Q: Which surface of the target, a DUF1990 domain-containing protein from Arthrobacter, does this 65-residue minibinder cover?

The target: MTYPDAGFTDRPYPQTLEGGWPEGYRLVLRSVRLDVPDPAAAFLRLADGILSWGLHRESGLRVAADTPRAAAGVEMASGVGVGPLRWQAPCRVLWSAEPVLDGGVPVPGQRAGFGYGTLRGHPEAGEEGFYAELTSDGQLFFRVAAYSRPANWFVAAGGPANRWTQEMITRRYFRTARRLAVGGQQPPSGG

The starting binder: MTEKQKKEWLAAIEFLRSKRDVPLSGEDRKMFDQHLAFLEAMKKVIMIDDFDEDNWEEQLKKLSQ

The two are predicted to dock like this:
Amino acid sequence: MTYPDAGFTDRPYPQTLEGGWPEGYRLVLRSVRLDVPDPAAAFLRLADGILSWGLHRESGLRVAADTPRAAAGVEMASGVGVGPLRWQAPCRVLWSAEPVLDGGVPVPGQRAGFGYGTLRGHPEAGEEGFYAELTSDGQLFFRVAAYSRPANWFVAAGGPANRWTQEMITRRYFRTARRLAVGGQQPPSGG
Amino acid sequence: MTEKQKKEWLAAIEFLRSKRDVPLSGEDRKMFDQHLAFLEAMKKVIMIDDFDEDNWEEQLKKLSQ
Repeated sequence: MTYPDAGFTDRPYPQTLEGGWPEGYRLVLRSVRLDVPDPAAAFLRLADGILSWGLHRESGLRVAADTPRAAAGVEMASGVGVGPLRWQAPCRVLWSAEPVLDGGVPVPGQRAGFGYGTLRGHPEAGEEGFYAELTSDGQLFFRVAAYSRPANWFVAAGGPANRWTQEMITRRYFRTARRLAVGGQQPPSGG
Repeated sequence: MTEKQKKEWLAAIEFLRSKRDVPLSGEDRKMFDQHLAFLEAMKKVIMIDDFDEDNWEEQLKKLSQ
């Protein structure tokens, strides 16, 4: 890992708000409740989309990974860009959580998703976690917890542009997550 | 995007151009070149009158043609 404090994204949601994040990093701590007709079924669709690399790919990133699903220890590279202007960014998955089912139904009070940390060659140093949460009272959330800083002086020199780019990608993650949760379940129609 | 953000973007490009010949490892050299190329490409699209923050890849593709 290219940063000293690995694993901070592998914390339950209320604790992610309590601080303790490494000093000198840009933080992204965002959460949205997804208001859908069947939160348990949407949780499964969203979790599958996250764990299958679908969240990243459908948000406009190229993902090069040797496995079809995220799991601790898996190395992958993601890249933002257009055509030959792609920025490949090597990472390793630090943690993952698959949905837990009881009789084909997700157990309330869980999260599913993964977090990855940056490797040598990545323009940023830090960690990002992405997960669906089905609360014990049956509400569905999508959450992102991330901290990062430029890996070196020339990435730091692009600071405002990099911050804008990270913000745009984060907004896309949330738009994609909503789409994944809705899926093909019930398009608005004749309504 | 504010005018201040556009000026900061341009300043970053000029600074990085002035440092193009600094000795870097092969990995850092690749990262530097990709970073500068990305900033220059995005400059083109953020300057258009109808810039759309949610559709910038398509706008960038049109400008690259």

A: Its three helices and their loops cover a largely hydrophobic patch. The target offers W153, F154, P160 and W164 along a helical stretch, V80 and W87 on neighbouring strands, and a positive cluster of R171, R172 and R175. All structures and binding effects here are computed, not measured.

Q: The first mutant swaps A to V at position 12, H to Q at 35 and I to V at 46. What happens?

A: A12 grazes target A157 and G158, and I46 has no lasting contact. H35 lies against target W87 and V155 and hydrogen-bonds to the F154 backbone. The modelled interface improves, making this the running best. V12 meets target G158 and P160, V46 reaches W164, and Q35 keeps the backbone bond. Added hydrophobic packing may explain it, though no single swap can be credited.

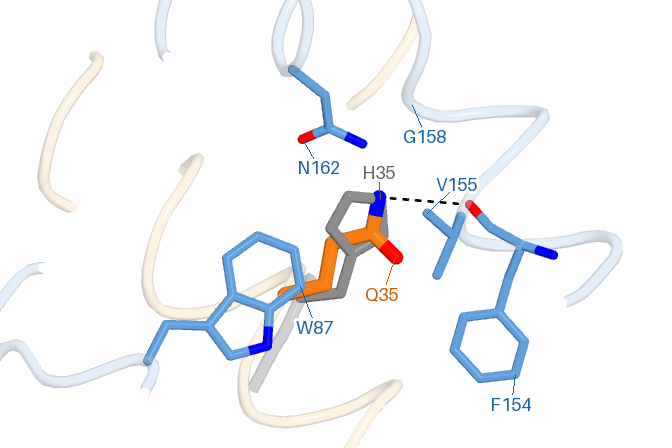
H to Q at position 35 near target W87 and F154, with the old side chain gray, the new one orange and target residues blue. Dashes in these pictures mark polar contacts in a single prediction; the text counts only contacts that most of the models share.

Q: What about Q to E at position 5, M to Q at 31 and E to K at 58?

A: Q5 brushes target W164, M31 rests on G121, P123 and F154, and E58 has no stable partner. The combination is predicted to be helpful and is carried forward. E5 settles against target W164, while Q31 hydrogen-bonds to the G121 backbone. Binder Q34 and W56 also gain bonds to the target backbone, and D54 pairs with target R172, so polar contacts probably contribute.

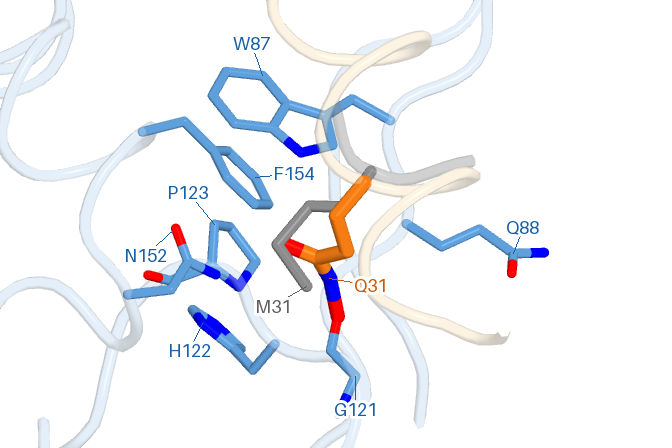
M to Q at position 31 near target G121, P123 and F154.

Q: And S to A at position 64?

A: S64, at the end of helix 3, just skims target V82. The swap is predicted to be harmless but brings no gain and is not kept. Alanine touches target L85, apparently too peripheral a contact to matter.

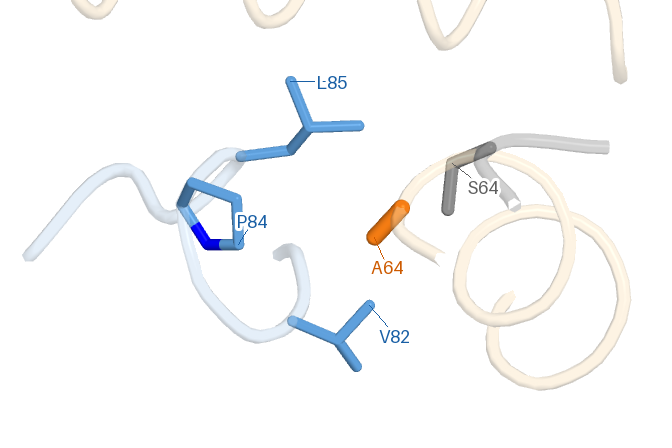
S to A at position 64 near target V82 and L85.

Q: What does W to F at position 56 do?

A: W56, in helix 3, nestles among target G60, L61, V80, M168 and I169 and hydrogen-bonds to the S59 backbone. The modelled interface deteriorates sharply. Phenylalanine contacts only target R172. Being smaller and lacking the indole NH, it probably can neither fill the site nor anchor itself there.

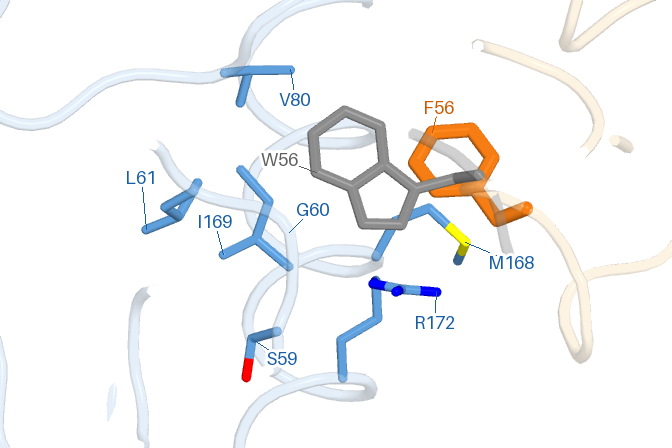
W to F at position 56 near target S59, M168 and R172.

Q: How about K to L at position 43, K to R at 61 and S to A at 64?

A: K43 has no regular target partner, while K61 leans on target V82 and S64 grazes it. This mutant is predicted to be very harmful. R61 retains that contact, but binder E5 loses target W164 and binder F38 loses W87. Since the alanine alone is neutral, suspicion falls on the lysine swaps.

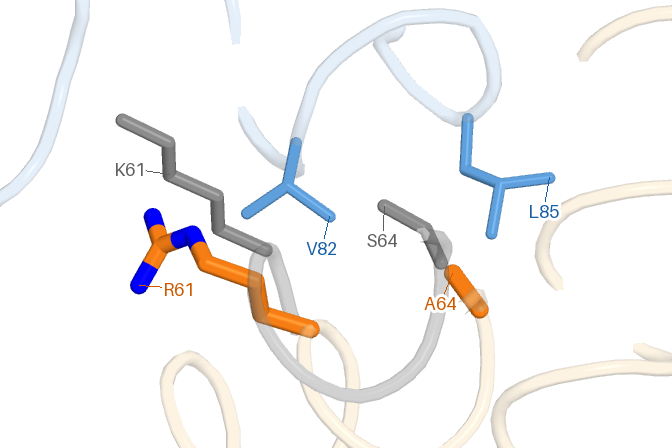
K to R at position 61 and S to A at 64 near target V82 and L85.

Q: What follows from M to I at position 1, Q to V at 31 and F to W at 38?

A: M1 touches target W164, Q31 engages G121 and F154, and F38 sits against V80, W87 and T165. The modelled interface deteriorates. I1 keeps its contact, but V31 cannot make glutamine's hydrogen bond, and W38 loses target T165. Either loss could contribute.

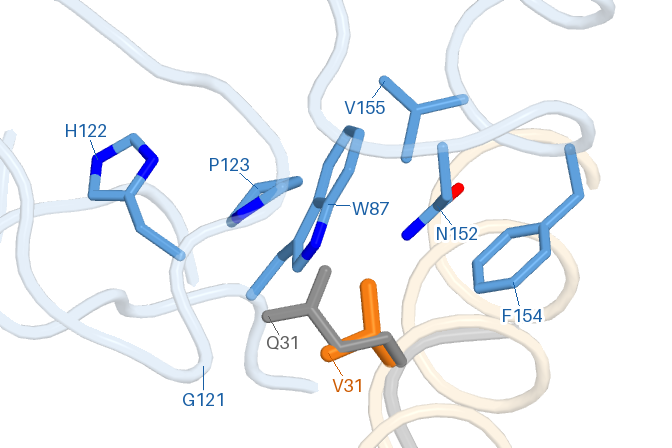
Q to V at position 31 near target G121, P123 and F154.

Q: And I to V at position 13?

A: I13, in helix 1, makes no lasting contact with the target. Shortening it is predicted to be harmful. Valine makes none either, yet binder Q34 loses target R86 and W87. The effect seems indirect, perhaps through packing between the binder's helices.

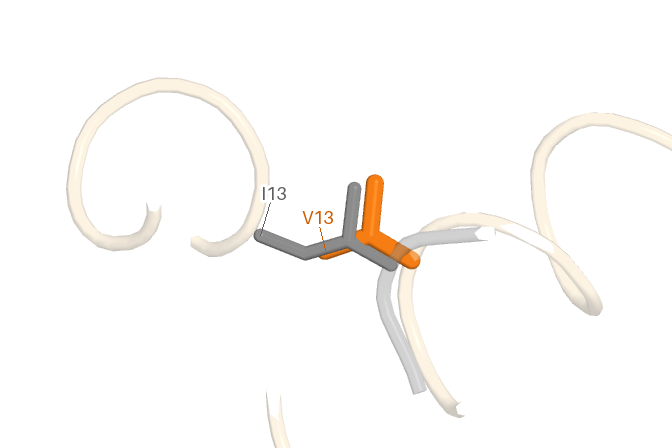
I to V at position 13, with no target residue near enough to draw.

Q: And L to V at position 63?

A: L63, in helix 3, also lacks a stable target partner. The modelled interface improves, and this becomes the running best. Valine gains no partner, so its contacts do not explain the benefit.

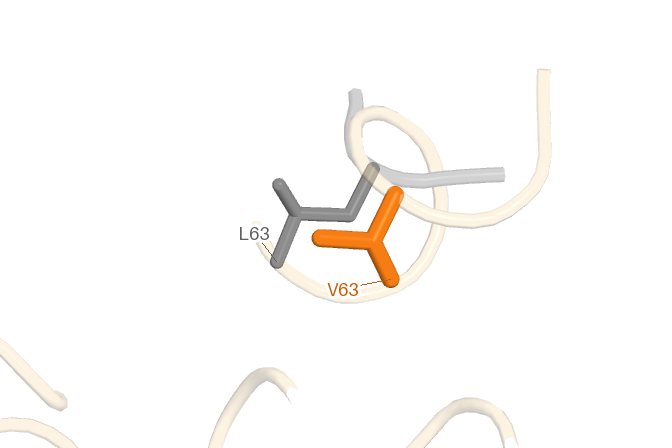
L to V at position 63, with no target residue near enough to draw.

Q: How does a mutant fare with Q to M at position 35, W to P at 56 and K to R at 61?

A: Q35 bonds to the target's F154 backbone, W56 fills its hydrophobic site, and K61 now only brushes target V82. Together the swaps are predicted to be severely harmful. M35 packs without the hydrogen bond, P56 touches only target R172, and R61 has no lasting contact. Two anchors are probably lost at once.

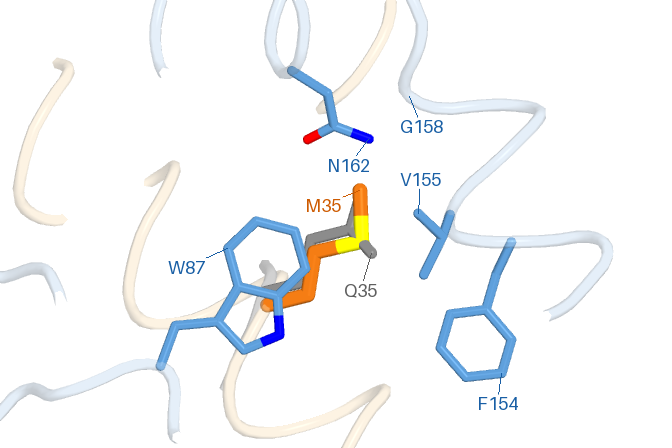
Q to M at position 35 near target W87, F154 and V155.

Q: What about E to W at position 5, F to Y at 15 and N to I at 55?

A: E5 lies on target W164, F15 lies on A157, and N55 grazes R172. The modelled interface deteriorates greatly. W5 and Y15 keep the same partners and I55 has none, while binder Q31 and Q34 lose hydrogen bonds to target W87 and R86. The local contacts offer no clear cause.

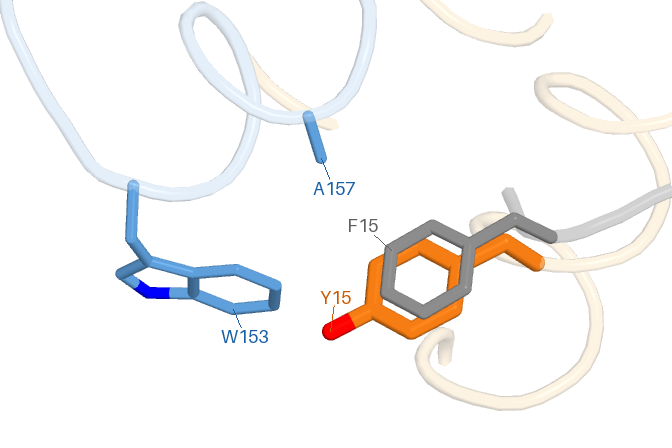
F to Y at position 15 near target W153 and A157.

Q: What does E to L at position 8 do?

A: E8, in helix 1, rests against target P160. The swap is predicted to be very harmful. Leucine still touches that proline, but binder Q34 loses target R86 and W87. Glutamate may suit a partly exposed position better, though the contacts do not establish this.

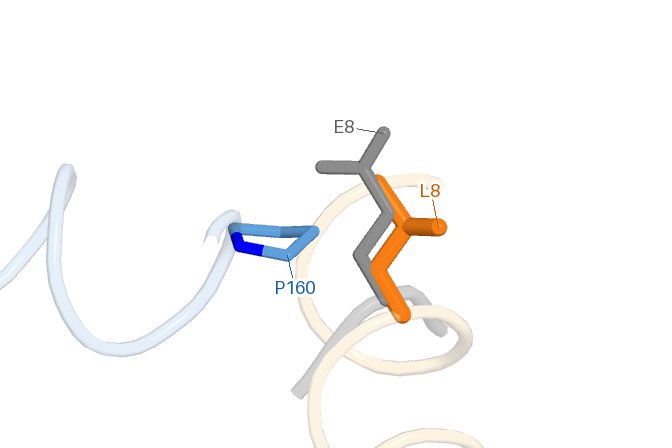
E to L at position 8 near target P160.

Q: How about E to M at position 8, Q to G at 34 and L to F at 60?

A: E8 touches target P160, Q34 holds R86 and W87, and binder L60 covers V82 and L85. Here the modelled interface deteriorates. M8 adds target A161, F60 trades L85 for G83, and G34 merely skims W87. Glycine removes the hydrogen bond to the target's R86 backbone and may loosen helix 2, but its share is not isolated.

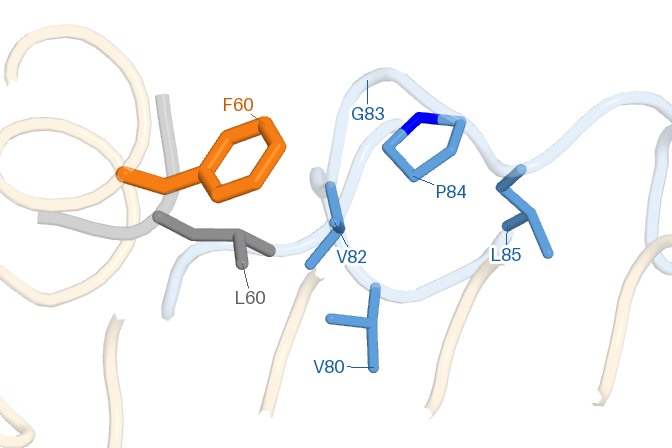
L to F at position 60 near target V82, G83 and L85.

Q: And D to W at position 54?

A: D54, in the loop before helix 3, forms salt bridges with target R172 and R175. Replacing it is predicted to be highly harmful. Tryptophan lies against both arginines and R171, but the salt bridges are gone. Packing apparently cannot substitute for negative charge here.

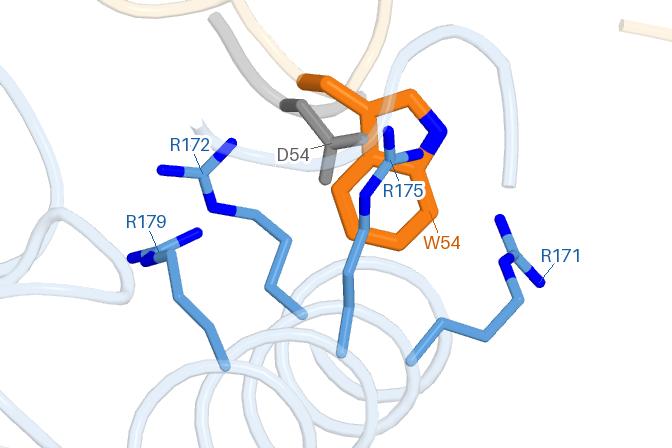
D to W at position 54 near target R171, R172 and R175.

Q: What happens with V to I at position 22, F to V at 38 and W to G at 56?

A: V22 brushes target W153, F38 contacts V80, W87 and T165, and W56 occupies its site beside M168. The modelled interface deteriorates badly. I22 settles on target W153, V38 shifts to L85, R86 and W87, and G56 holds nothing. Losing the tryptophan is a likely cause, as with the other swaps at 56.

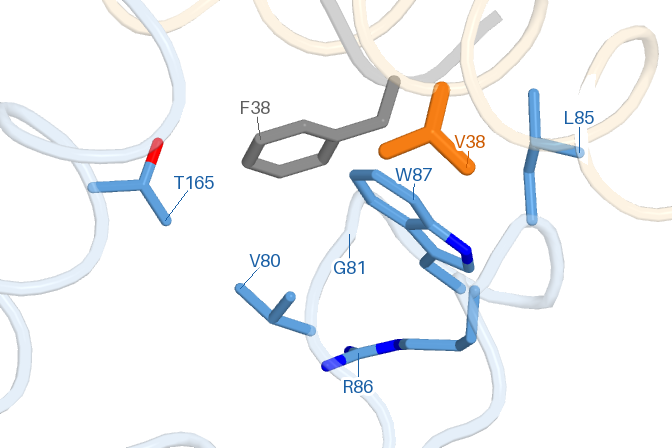
F to V at position 38 near target V80, W87 and T165.

Q: What about Q to S at position 35?

A: Q35, in helix 2, sits against target W87 and F154 and bonds to the latter's backbone. This single swap is predicted to be very harmful. Serine retains only target W87. Although polar, it is probably too short to reach that backbone.

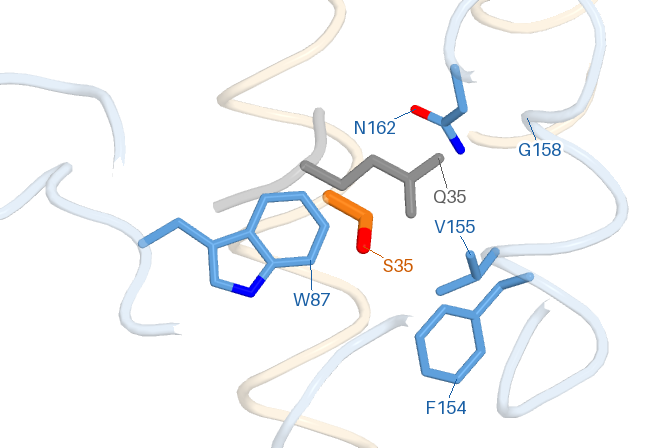
Q to S at position 35 near target W87 and F154.

Q: And Q to A at position 35, F to Y at 51 and E to N at 53?

A: Q35 holds target W87 and F154, F51 touches W164, and E53 lies on M168 with salt bridges to R171 and R175. The modelled interface deteriorates steeply. Y51 keeps its partner, A35 loses target F154, and N53 gains a bond to the M168 backbone but forfeits the salt bridges. Both losses plausibly matter.

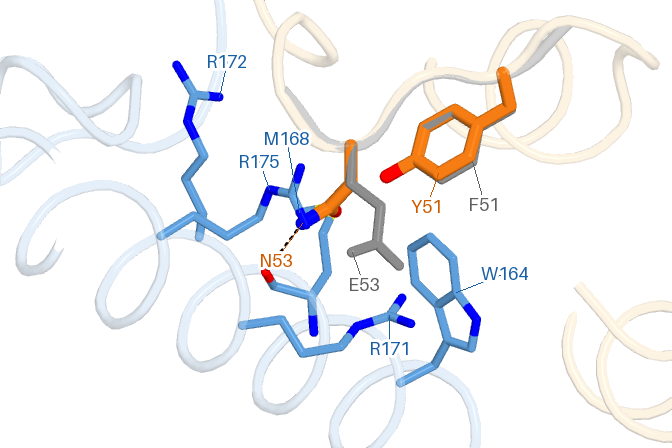
E to N at position 53 and F to Y at 51 near target W164, M168 and R171.

Q: What comes of Q to M at position 35, K to L at 43 and V to I at 46?

A: Q35 makes its bond to target F154, K43 has no stable partner, and V46 touches W164. The mutant is predicted to be strongly harmful. L43 and I46 leave those contacts unchanged, while M35 adds target V155 but loses the hydrogen bond. That loss is a likely contributor, although L43 also appears in an earlier poor mutant.

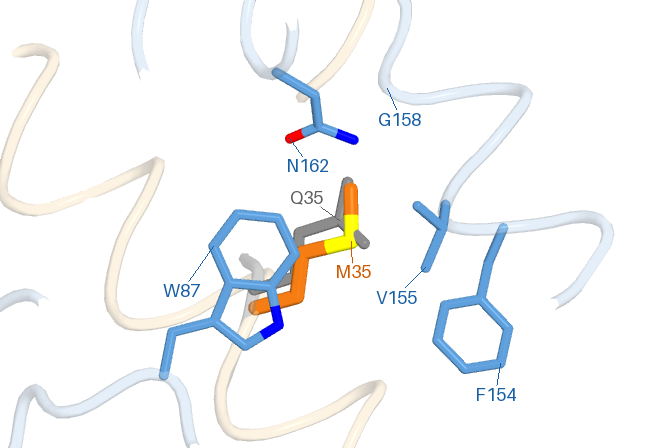
Q to M at position 35 near target W87, F154 and V155.

Q: How does S to A at position 64 fare on the current running best?

A: S64 now rests on target L85. The modelled interface is essentially unchanged, and serine stays. Alanine makes the same contact, suggesting that the hydroxyl matters little.

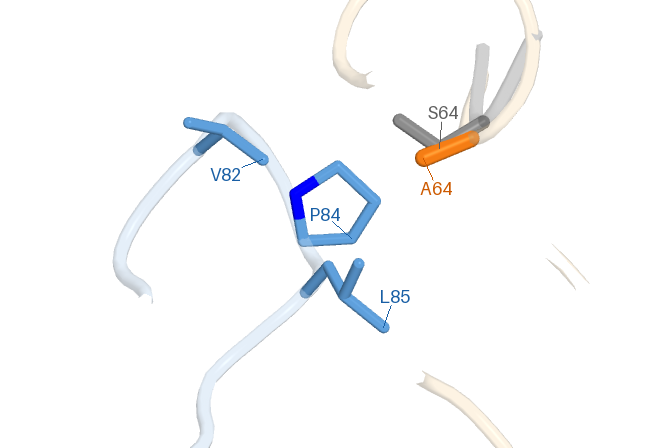
S to A at position 64 near target P84 and L85.

Q: Which design is best overall?

A: It is the one combining Q to E at position 5, A to V at 12, M to Q at 31, H to Q at 35, I to V at 46, E to K at 58 and L to V at 63. Its interface is confidently modelled and predicted to be far better than the starting one.

Its sequence: MTEKEKKEWLAVIEFLRSKRDVPLSGEDRKQFDQQLAFLEAMKKVVMIDDFDEDNWEKQLKKVSQ

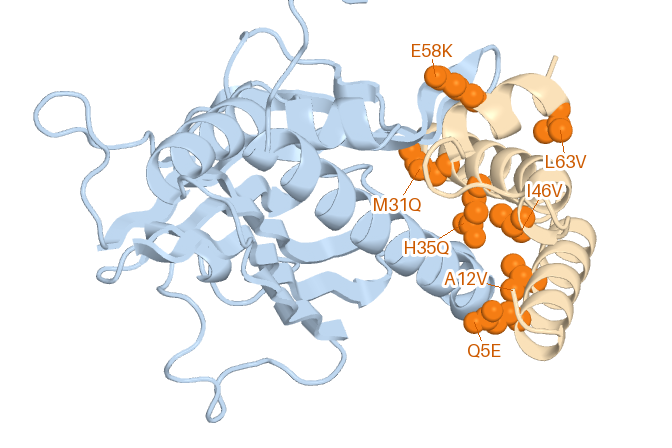
The whole final complex, with the target pale blue, the binder pale orange and side chains that differ from the start as orange spheres.

Q: What does this target want from a binder?

A: The predictions most clearly favor tryptophan at binder position 56 to fill the hydrophobic site by target L61 and I169, glutamine at 35 to reach the target's F154 backbone, and negative charge at 54, probably also at 53, facing the arginines. With weaker evidence, they favor glutamines at 31 and 34 for hydrogen bonds, phenylalanine at 38 against target W87, and valines at 12 and 46 against target P160 and W164.

They argue against shrinking binder W56, trading hydrogen bonds or salt bridges for hydrophobic bulk, and making E8 hydrophobic. Position 64 accepts serine or alanine, but residues away from the interface still need care: the predictions prefer isoleucine to valine at 13, and valine to leucine at 63.